Client: The target is an HTH LytTR-type domain-containing protein from Bacillales: MNAALEYRNVVEDFVLEKDILYYRTGSHGLVSFHGKNFNVRRRLSTEQLQKILAEGIFYKVNTDCYVNILKIETIKDSRVYFEYHNPDAKCVPVSRNKNFRLKELLDHQPIHN

The starting design is a 93-residue minibinder: DTSYLVKIFPYKTDEGKIGYLVIIIRVKKGSKSIQVTILVFDGEPPKTLEELKKKIEEVEKKKPDKQSIVDFNPGASEEEINRIILALIKSLQ

Folding the sequences together gives this model.
Amino acid sequence: MNAALEYRNVVEDFVLEKDILYYRTGSHGLVSFHGKNFNVRRRLSTEQLQKILAEGIFYKVNTDCYVNILKIETIKDSRVYFEYHNPDAKCVPVSRNKNFRLKELLDHQPIHN
Amino acid sequence: DTSYLVKIFPYKTDEGKIGYLVIIIRVKKGSKSIQVTILVFDGEPPKTLEELKKKIEEVEKKKPDKQSIVDFNPGASEEEINRIILALIKSLQ
């Protein structure tokens, strides 16, 4: 059987783009990945962090926070919302100059299904 | 006060290299949250509990890229928990 067709539909089940809303970087390579109902902590090398950013899915919104642009529902009042109408849902602040750049990026993003 | 469960899963890579996973599940009394620690080791699993404890301490202190710690909120579903744990195991191997 040709696994390539099955591969395109299945291989993307868990990736950072599907399950992670944002991540924060700390000292010594410490990273916290924040999903809807979970937080992952691990230490990553500089090379691993560069690979994550090279995929183009995460955008730096302040000093230590990177947001999954595929998960943004709206940006309002200098905050990125992933579930805007859910008061218990996570959200993160975004700096003023990053706010402009992020809105431009979202306007040029390909149509998502 | 913390309840915990430790599971050990030997594995073999496609190249024939052997290793094992240690999965520690911690449930903190009062918080209703679950913390899962996933550790990856080379070679054969240790034969004694004391040797296992030393291996775990070494990774926690000195090998940060061989460890993932995930905290699940009380609202996380069993399906979400299993899926995230499996993905983290895969990312560490």

Where do they meet?

Consultant: Every structure and outcome here is computed from modelled interfaces rather than measured. Binder strand 4 and the following loop pair backbone to backbone with target Asn37, Asn39 and Arg41. Binder helix 2 lies against target Phe14, Asp19, Phe38, Val40 and Arg42. Residues I number below 60 are the target's; the rest are the binder's unless I specify otherwise.

Client: Asp71 forms a salt bridge with Arg41, Ala76 grazes Asn37, and Glu60 has no lasting contact. Does Glu60Tyr + Asp71Ser + Ala76Leu disrupt association?

Consultant: Yes, predicted association is severely disrupted, with no reliable placement. Losing the bridge may contribute, but this step doesn't isolate it.

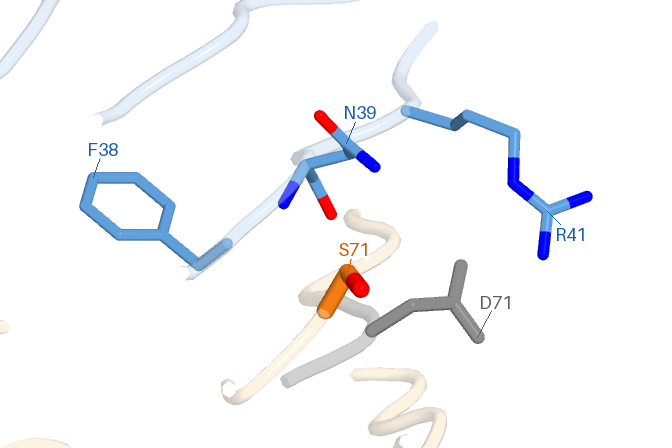
Asp71Ser overlaid on the earlier pose near Asn39 and Arg41, with the old side chain gray, the new orange and target residues blue. Dashes in these pictures mark polar contacts in a single prediction; a bond that most other predictions lack is treated as absent in the text.

Client: Helix residue Leu88 rests against Val40. Does Leu88Ser weaken the interaction?

Consultant: No, the predicted interaction tightens, making this the running best. Serine only brushes Val40, and Val70 leaves Phe38. The contacts don't explain the gain, though less bulk may help the helix settle.

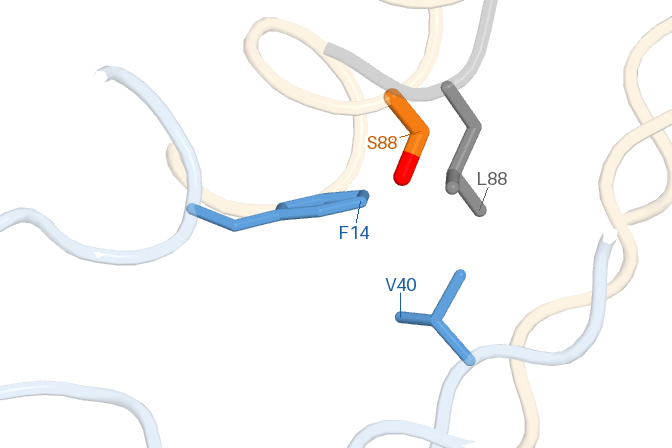
Leu88Ser beside Phe14 and Val40.

Client: Asp71 bridges to Arg41, and Ser91 hydrogen-bonds to Arg42. Asp71His + Ser91Asn would impair recognition. True?

Consultant: True, modelled recognition is impaired. Their backbone bonds survive, but the bridge, the side-chain bond to Arg42 and Leu92's packing there disappear. Either change could be responsible.

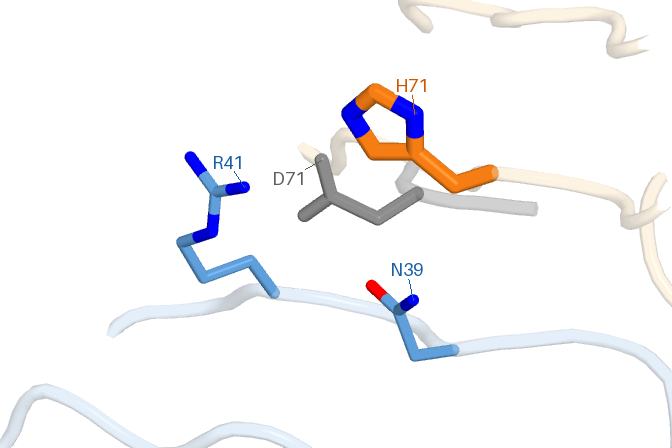
Asp71His beside Asn39 and Arg41.

Client: Loop residue Asn73 touches Asn37 and pairs with its backbone. Does Asn73Asp leave affinity intact?

Consultant: Yes, predicted affinity is about the same, so the running best stays. Both contacts persist, probably because aspartate has a similar shape.

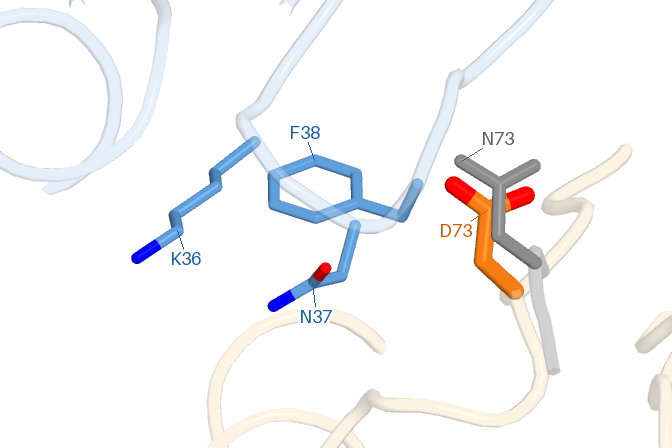
Asn73Asp beside Lys36, Asn37 and Phe38.

Client: On the helix, Glu80 meets Phe38, Arg83 bridges to Asp19, and Ala87 skims Asp13. What would you expect from Glu80Asp + Arg83Gly + Ala87Tyr?

Consultant: Expect much weaker binding. The pose shifts, bringing Tyr87 and Ile84 against Phe14, while Asp80 loses steady contact and the bridge vanishes. Glycine may also destabilize the helix.

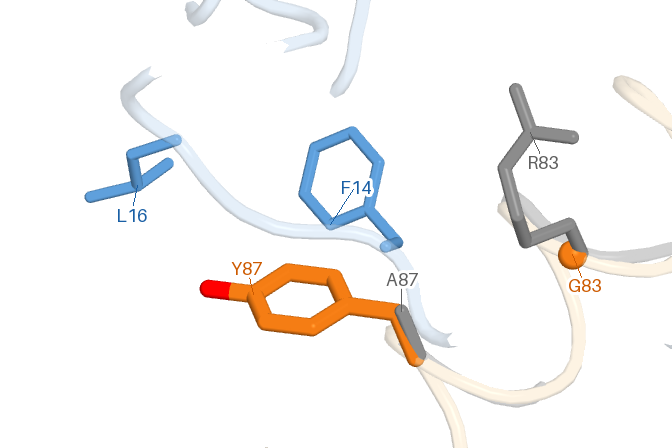
Ala87Tyr + Arg83Gly near Phe14 and Leu16, with the old binder overlaid on the new pose.

Client: Glu80 lies against Phe38, and binder Lys90 grazes Asp13. Does Glu80Leu + Lys90His disrupt association?

Consultant: No, predicted association is essentially unaffected, and neither change is kept. Leu80 still meets Phe38, suggesting that contact needs no charge. His90 settles against Asp13.

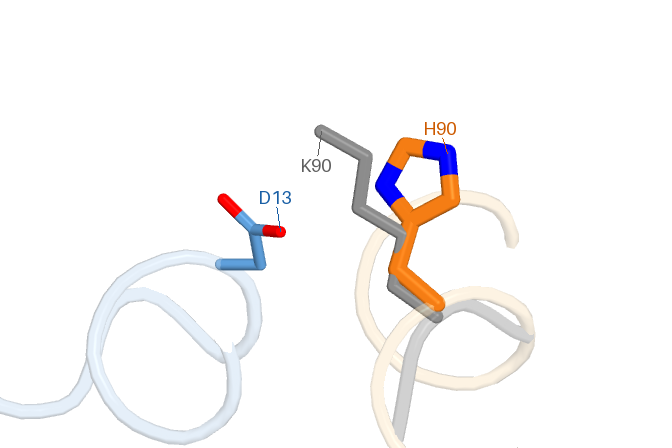
Lys90His beside Asp13.

Client: Arg83 pairs with Asp19, and Leu92 leans on Arg42. Does Arg83Glu + Leu92Asp weaken the interaction?

Consultant: Yes, the predicted interaction weakens greatly, leaving no dependable pose. Glu83 would plausibly repel Asp19, although losing the leucine may also matter.

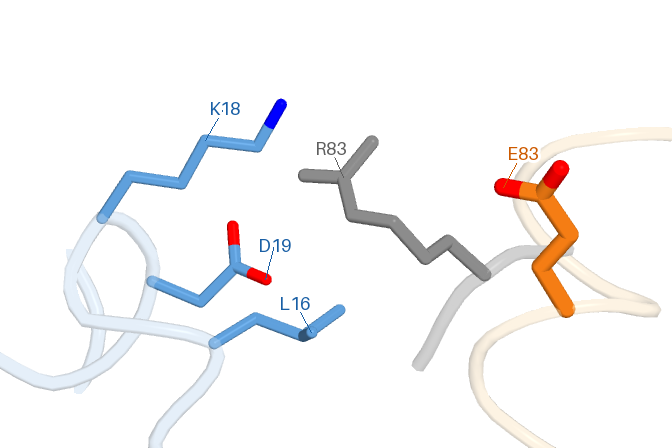
Arg83Glu overlaid on the earlier pose near Leu16, Lys18 and Asp19.

Client: Asn73 contacts Asn37, while Ala87 just reaches Asp13. Asn73Asp + Ala87Lys would impair recognition. True?

Consultant: True, predicted recognition suffers badly, although Asp73 keeps its contacts and Lys87 gains a salt bridge to Asp19. Asn73Asp alone is neutral, which implicates the lysine. It may crowd Arg83, which already pairs with Asp19.

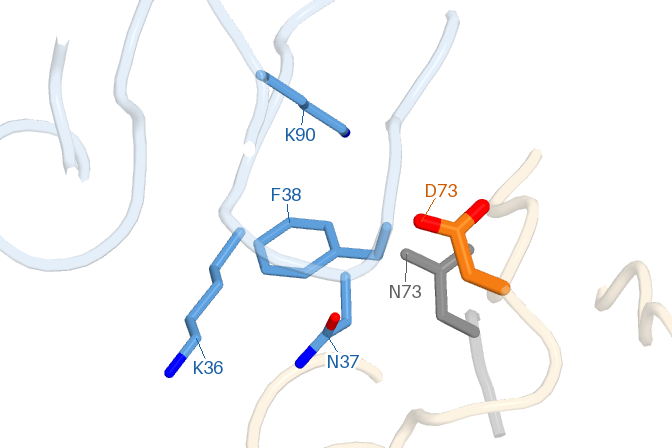
Asn73Asp near target Lys36, Asn37 and Lys90.

Client: On the strand, Gln67 brushes Arg41 and Arg42, and Asp71 bridges to Arg41. Does Gln67Phe + Asp71Ser leave affinity intact?

Consultant: No, predicted affinity drops. Phe67 finds Leu30, but the bridge goes, along with some binder contacts to Arg42 and Arg43. The new hydrophobic contact apparently cannot compensate.

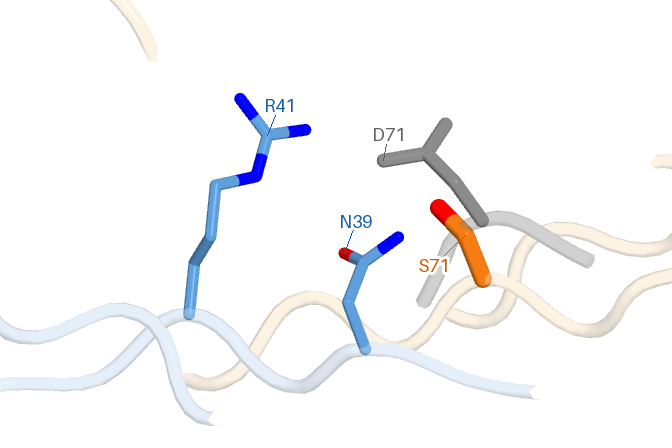
Asp71Ser beside Asn39 and Arg41.

Client: Ala87 only skims Asp13. What would you expect from Ala87Arg alone?

Consultant: Expect weaker binding. Arginine reaches Leu16 and the pose moves, suggesting that a long, positive side chain fits poorly here despite the nearby acids.

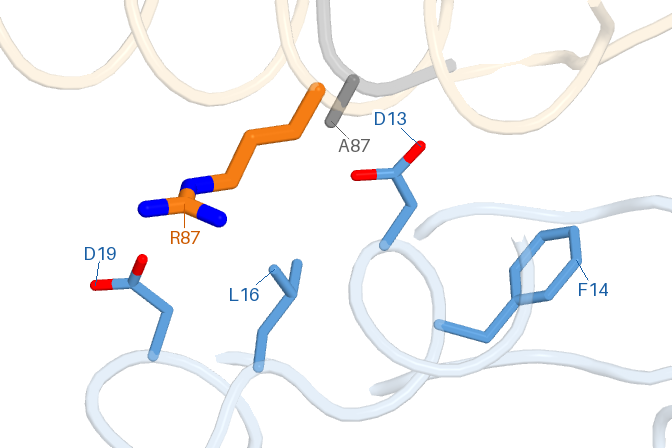
Ala87Arg among Asp13, Phe14, Leu16 and Asp19.

Client: Val70 sits against Val40, which Ser88 grazes. Does Val70Phe + Ser88Glu disrupt association?

Consultant: Yes, modelled association is severely disrupted. Phe70 contacts Phe38 and Val40, and Glu88 bridges to Arg42, but the pose shifts, Ser91 loses its bonds to Arg42 and Pro64 leaves Arg43. The added bulk probably displaces the binder.

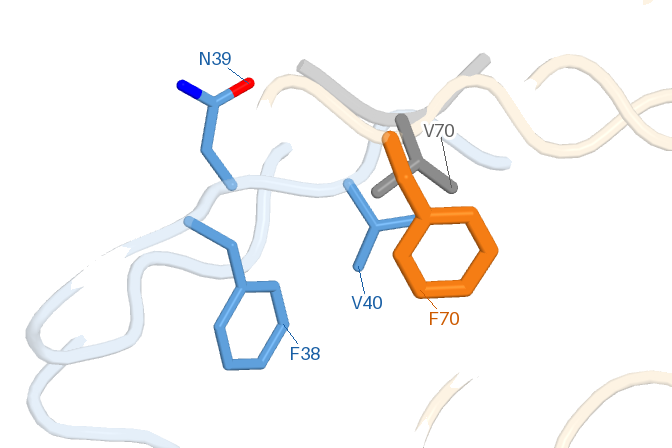
Val70Phe beside Phe38, Asn39 and Val40.

Client: Ile84 contacts Asp19 and Phe38; Gln67 skims Arg41 and Arg42, and Ser88 skims Val40. Does Gln67Tyr + Ile84His + Ser88Ala weaken the interaction?

Consultant: Yes, the predicted interaction is far weaker, and no trustworthy pose emerges. Polar histidine may suit Phe38 poorly, but the changes can't be separated.

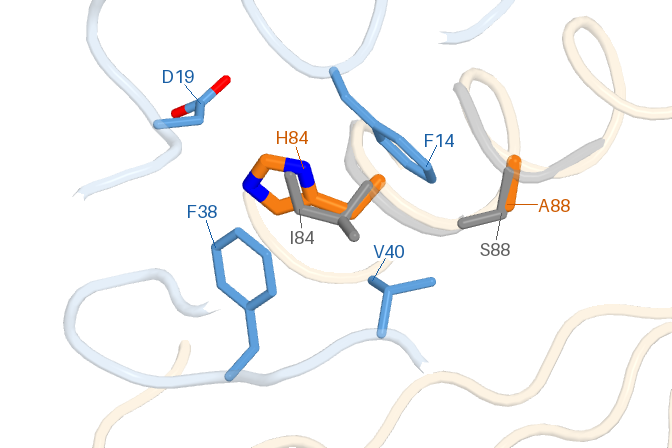
Ile84His + Ser88Ala overlaid on the earlier pose near Asp19, Phe38 and Val40.

Client: Phe72 rests on Phe38, Ala87 brushes Asp13, and Ser91 bonds to Arg42. Phe72Thr + Ala87Gln + Ser91Tyr would impair recognition. True?

Consultant: True, predicted recognition is greatly impaired, and the placement is uncertain. Lost aromatic packing and crowding along the helix are both plausible causes.

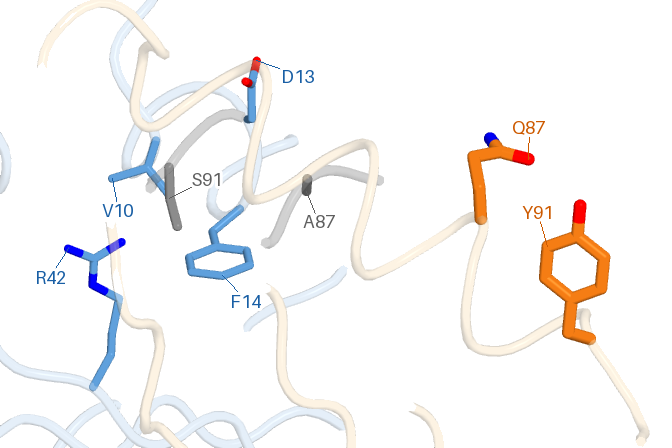
Ser91Tyr + Ala87Gln overlaid on the earlier pose near Asp13, Phe14 and Arg42.

Client: Asp71 bridges to Arg41, Asn73 meets Asn37, and Glu80 meets Phe38. Does Asp71Thr + Asn73Gln + Glu80Gln leave affinity intact?

Consultant: No, computed affinity drops. Gln80 retains its packing, Gln73 adds a hydrogen bond to Phe38's backbone, and Gly75 adds one to Asn37. The lost bridge may outweigh them.

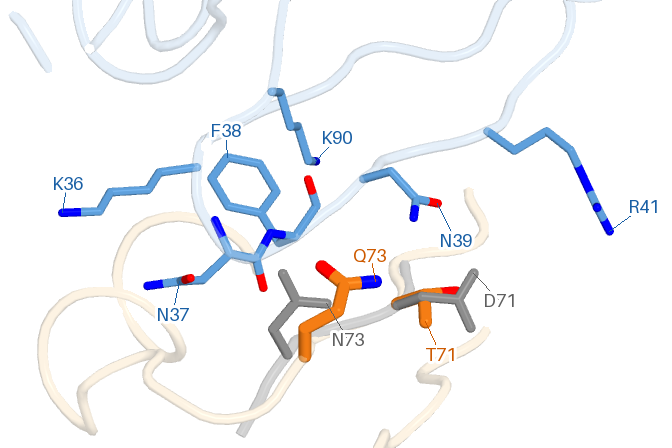
Asn73Gln + Asp71Thr along Asn37, Phe38, Asn39 and Arg41.

Client: Gln67 grazes Arg41 and Arg42, Asn73 contacts Asn37, and Ser88 brushes Val40. What would you expect from Gln67Leu + Asn73Lys + Ser88Leu?

Consultant: Expect weaker binding. Leu67 makes only glancing contacts, Leu88 regains Val40, and Ser91 loses its backbone bond to Arg42. Lys73 approaches the target's Lys90, so repulsion may add to the cost of restoring Leu88.

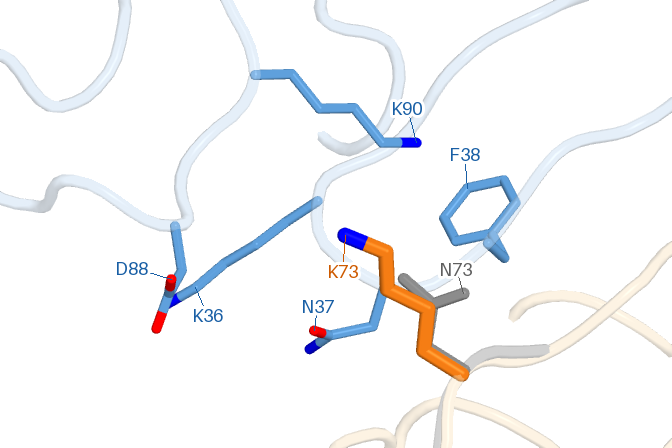
Asn73Lys near target Asn37, Asp88 and Lys90.

Client: Strand residue Ser68 lightly touches Val40, Arg41 and Arg42, and Ala87 skims Asp13. Does Ser68Ile + Ala87Ser disrupt association?

Consultant: No, predicted association is promoted, and both changes join the running best. Ile68 lies against Arg42, which loses Leu92's packing and the backbone bond with Ser91. Ser87 has no lasting contact, so isoleucine seems the likelier contributor, though it isn't isolated.

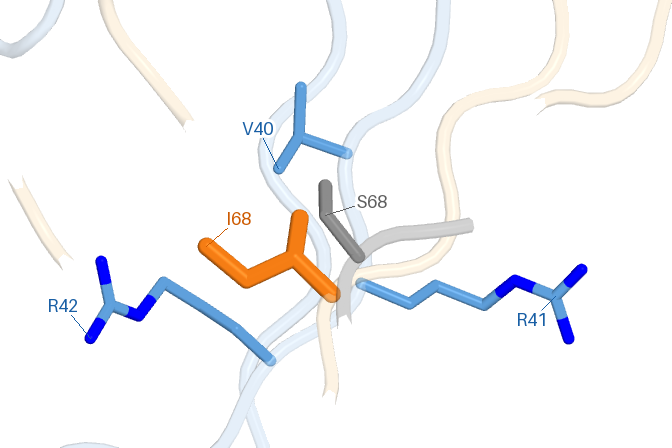
Ser68Ile beside Val40, Arg41 and Arg42.

Client: Ile68 now rests on Arg42. Does Ile68Leu weaken the interaction?

Consultant: Yes, it weakens the predicted interaction. Leucine touches both Val40 and Arg42, and Val70 and Glu80 gain contacts, so the contacts don't explain it. Isoleucine's beta branching may better support the strand.

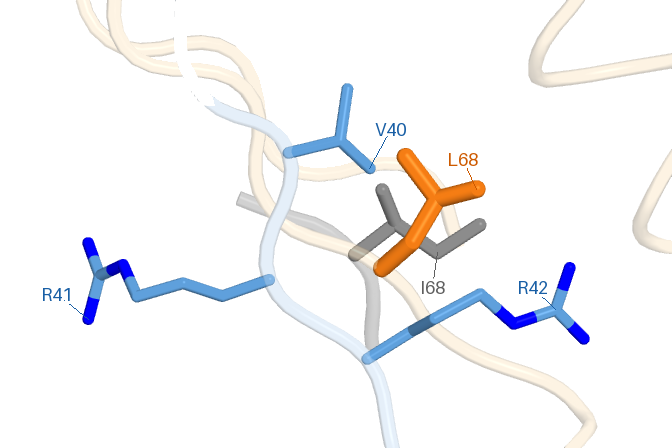
Ile68Leu beside Val40, Arg41 and Arg42.

Client: Asp71 bridges to Arg41, Asn73 meets Asn37, and Ser87 has no steady partner. Asp71Asn + Asn73Asp + Ser87Lys would impair recognition. True?

Consultant: True, modelled recognition is impaired. Asn71 trades the bridge for a hydrogen bond to Asn39, Ile69 loses its packing against Arg41, and Lys87 reaches Val15. Both the missing charge at 71 and the bulk at 87 are suspects.

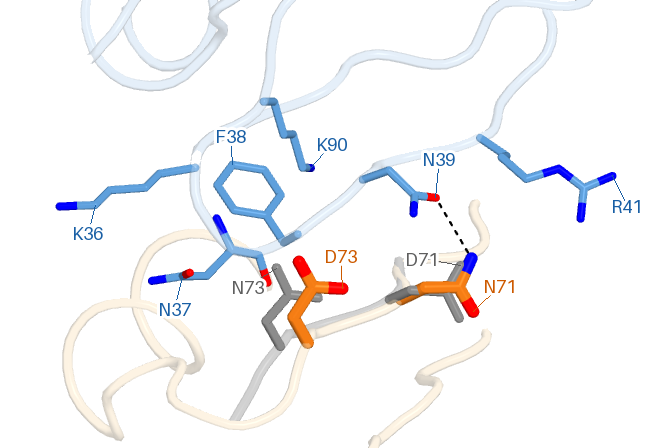
Asp71Asn + Asn73Asp along Asn37, Asn39 and Arg41.

Client: Asn73 contacts Asn37, Gly75 grazes it, and Ile84 leans on Phe38. Does Asn73Thr + Gly75Asn + Ile84Val leave affinity intact?

Consultant: Predicted affinity actually increases, and all three changes are kept. Thr73 adds a hydrogen bond to Asn37's backbone, Glu80 also bonds to Asn37, and Asn75 still only grazes it. Val84 retains Phe38. A better anchored loop may explain the gain, but no single change can take the credit.

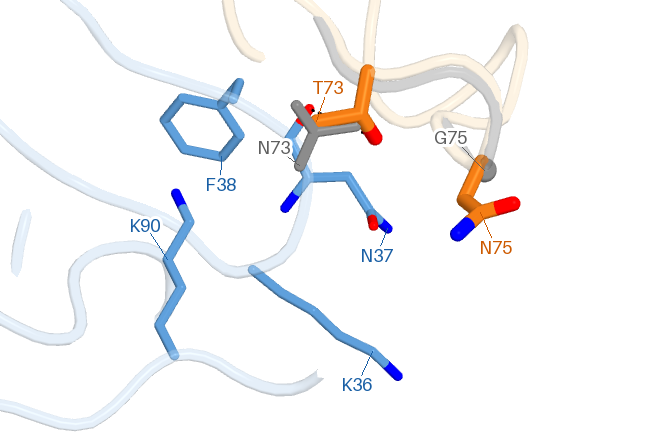
Asn73Thr + Gly75Asn near Lys36, Asn37 and Phe38.

Client: Which design is best overall?

Consultant: The one carrying Ser68Ile + Asn73Thr + Gly75Asn + Ile84Val + Ala87Ser + Leu88Ser. Its interface is confidently modelled, and it is predicted to bind far better than the start: DTSYLVKIFPYKTDEGKIGYLVIIIRVKKGSKSIQVTILVFDGEPPKTLEELKKKIEEVEKKKPDKQIIVDFTPNASEEEINRVILSSIKSLQ

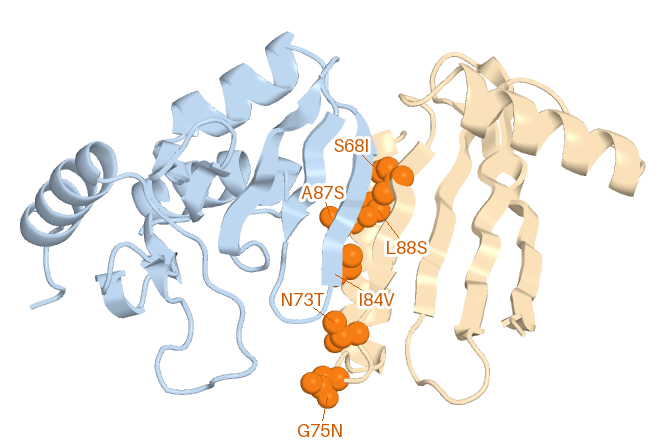
The final complex, with the target pale blue, the binder pale orange and side chains that differ from the start as orange spheres.

Client: What does this target want from a binder?

Consultant: The predictions favor backbone pairing from Ile69, Asp71 and Thr73 to target Arg41, Asn39 and Asn37, with two salt bridges: Asp71 to Arg41 and Arg83 to Asp19. Every step replacing either bridging residue fares worse, though always alongside other changes.

The favored design covers Phe38 and Val40 with hydrophobic Val70, Phe72 and Val84. It meets Arg42 with beta-branched Ile68 and a hydrogen bond from Ser91, and keeps 87 and 88 small. Position 80 appears more tolerant.

The predictions argue against long side chains at 87 and leucine at 68 or 88, and more tentatively against extra bulk at 70 or positive charge at 73. An added contact often fails to help when it shifts the pose or costs an existing bridge.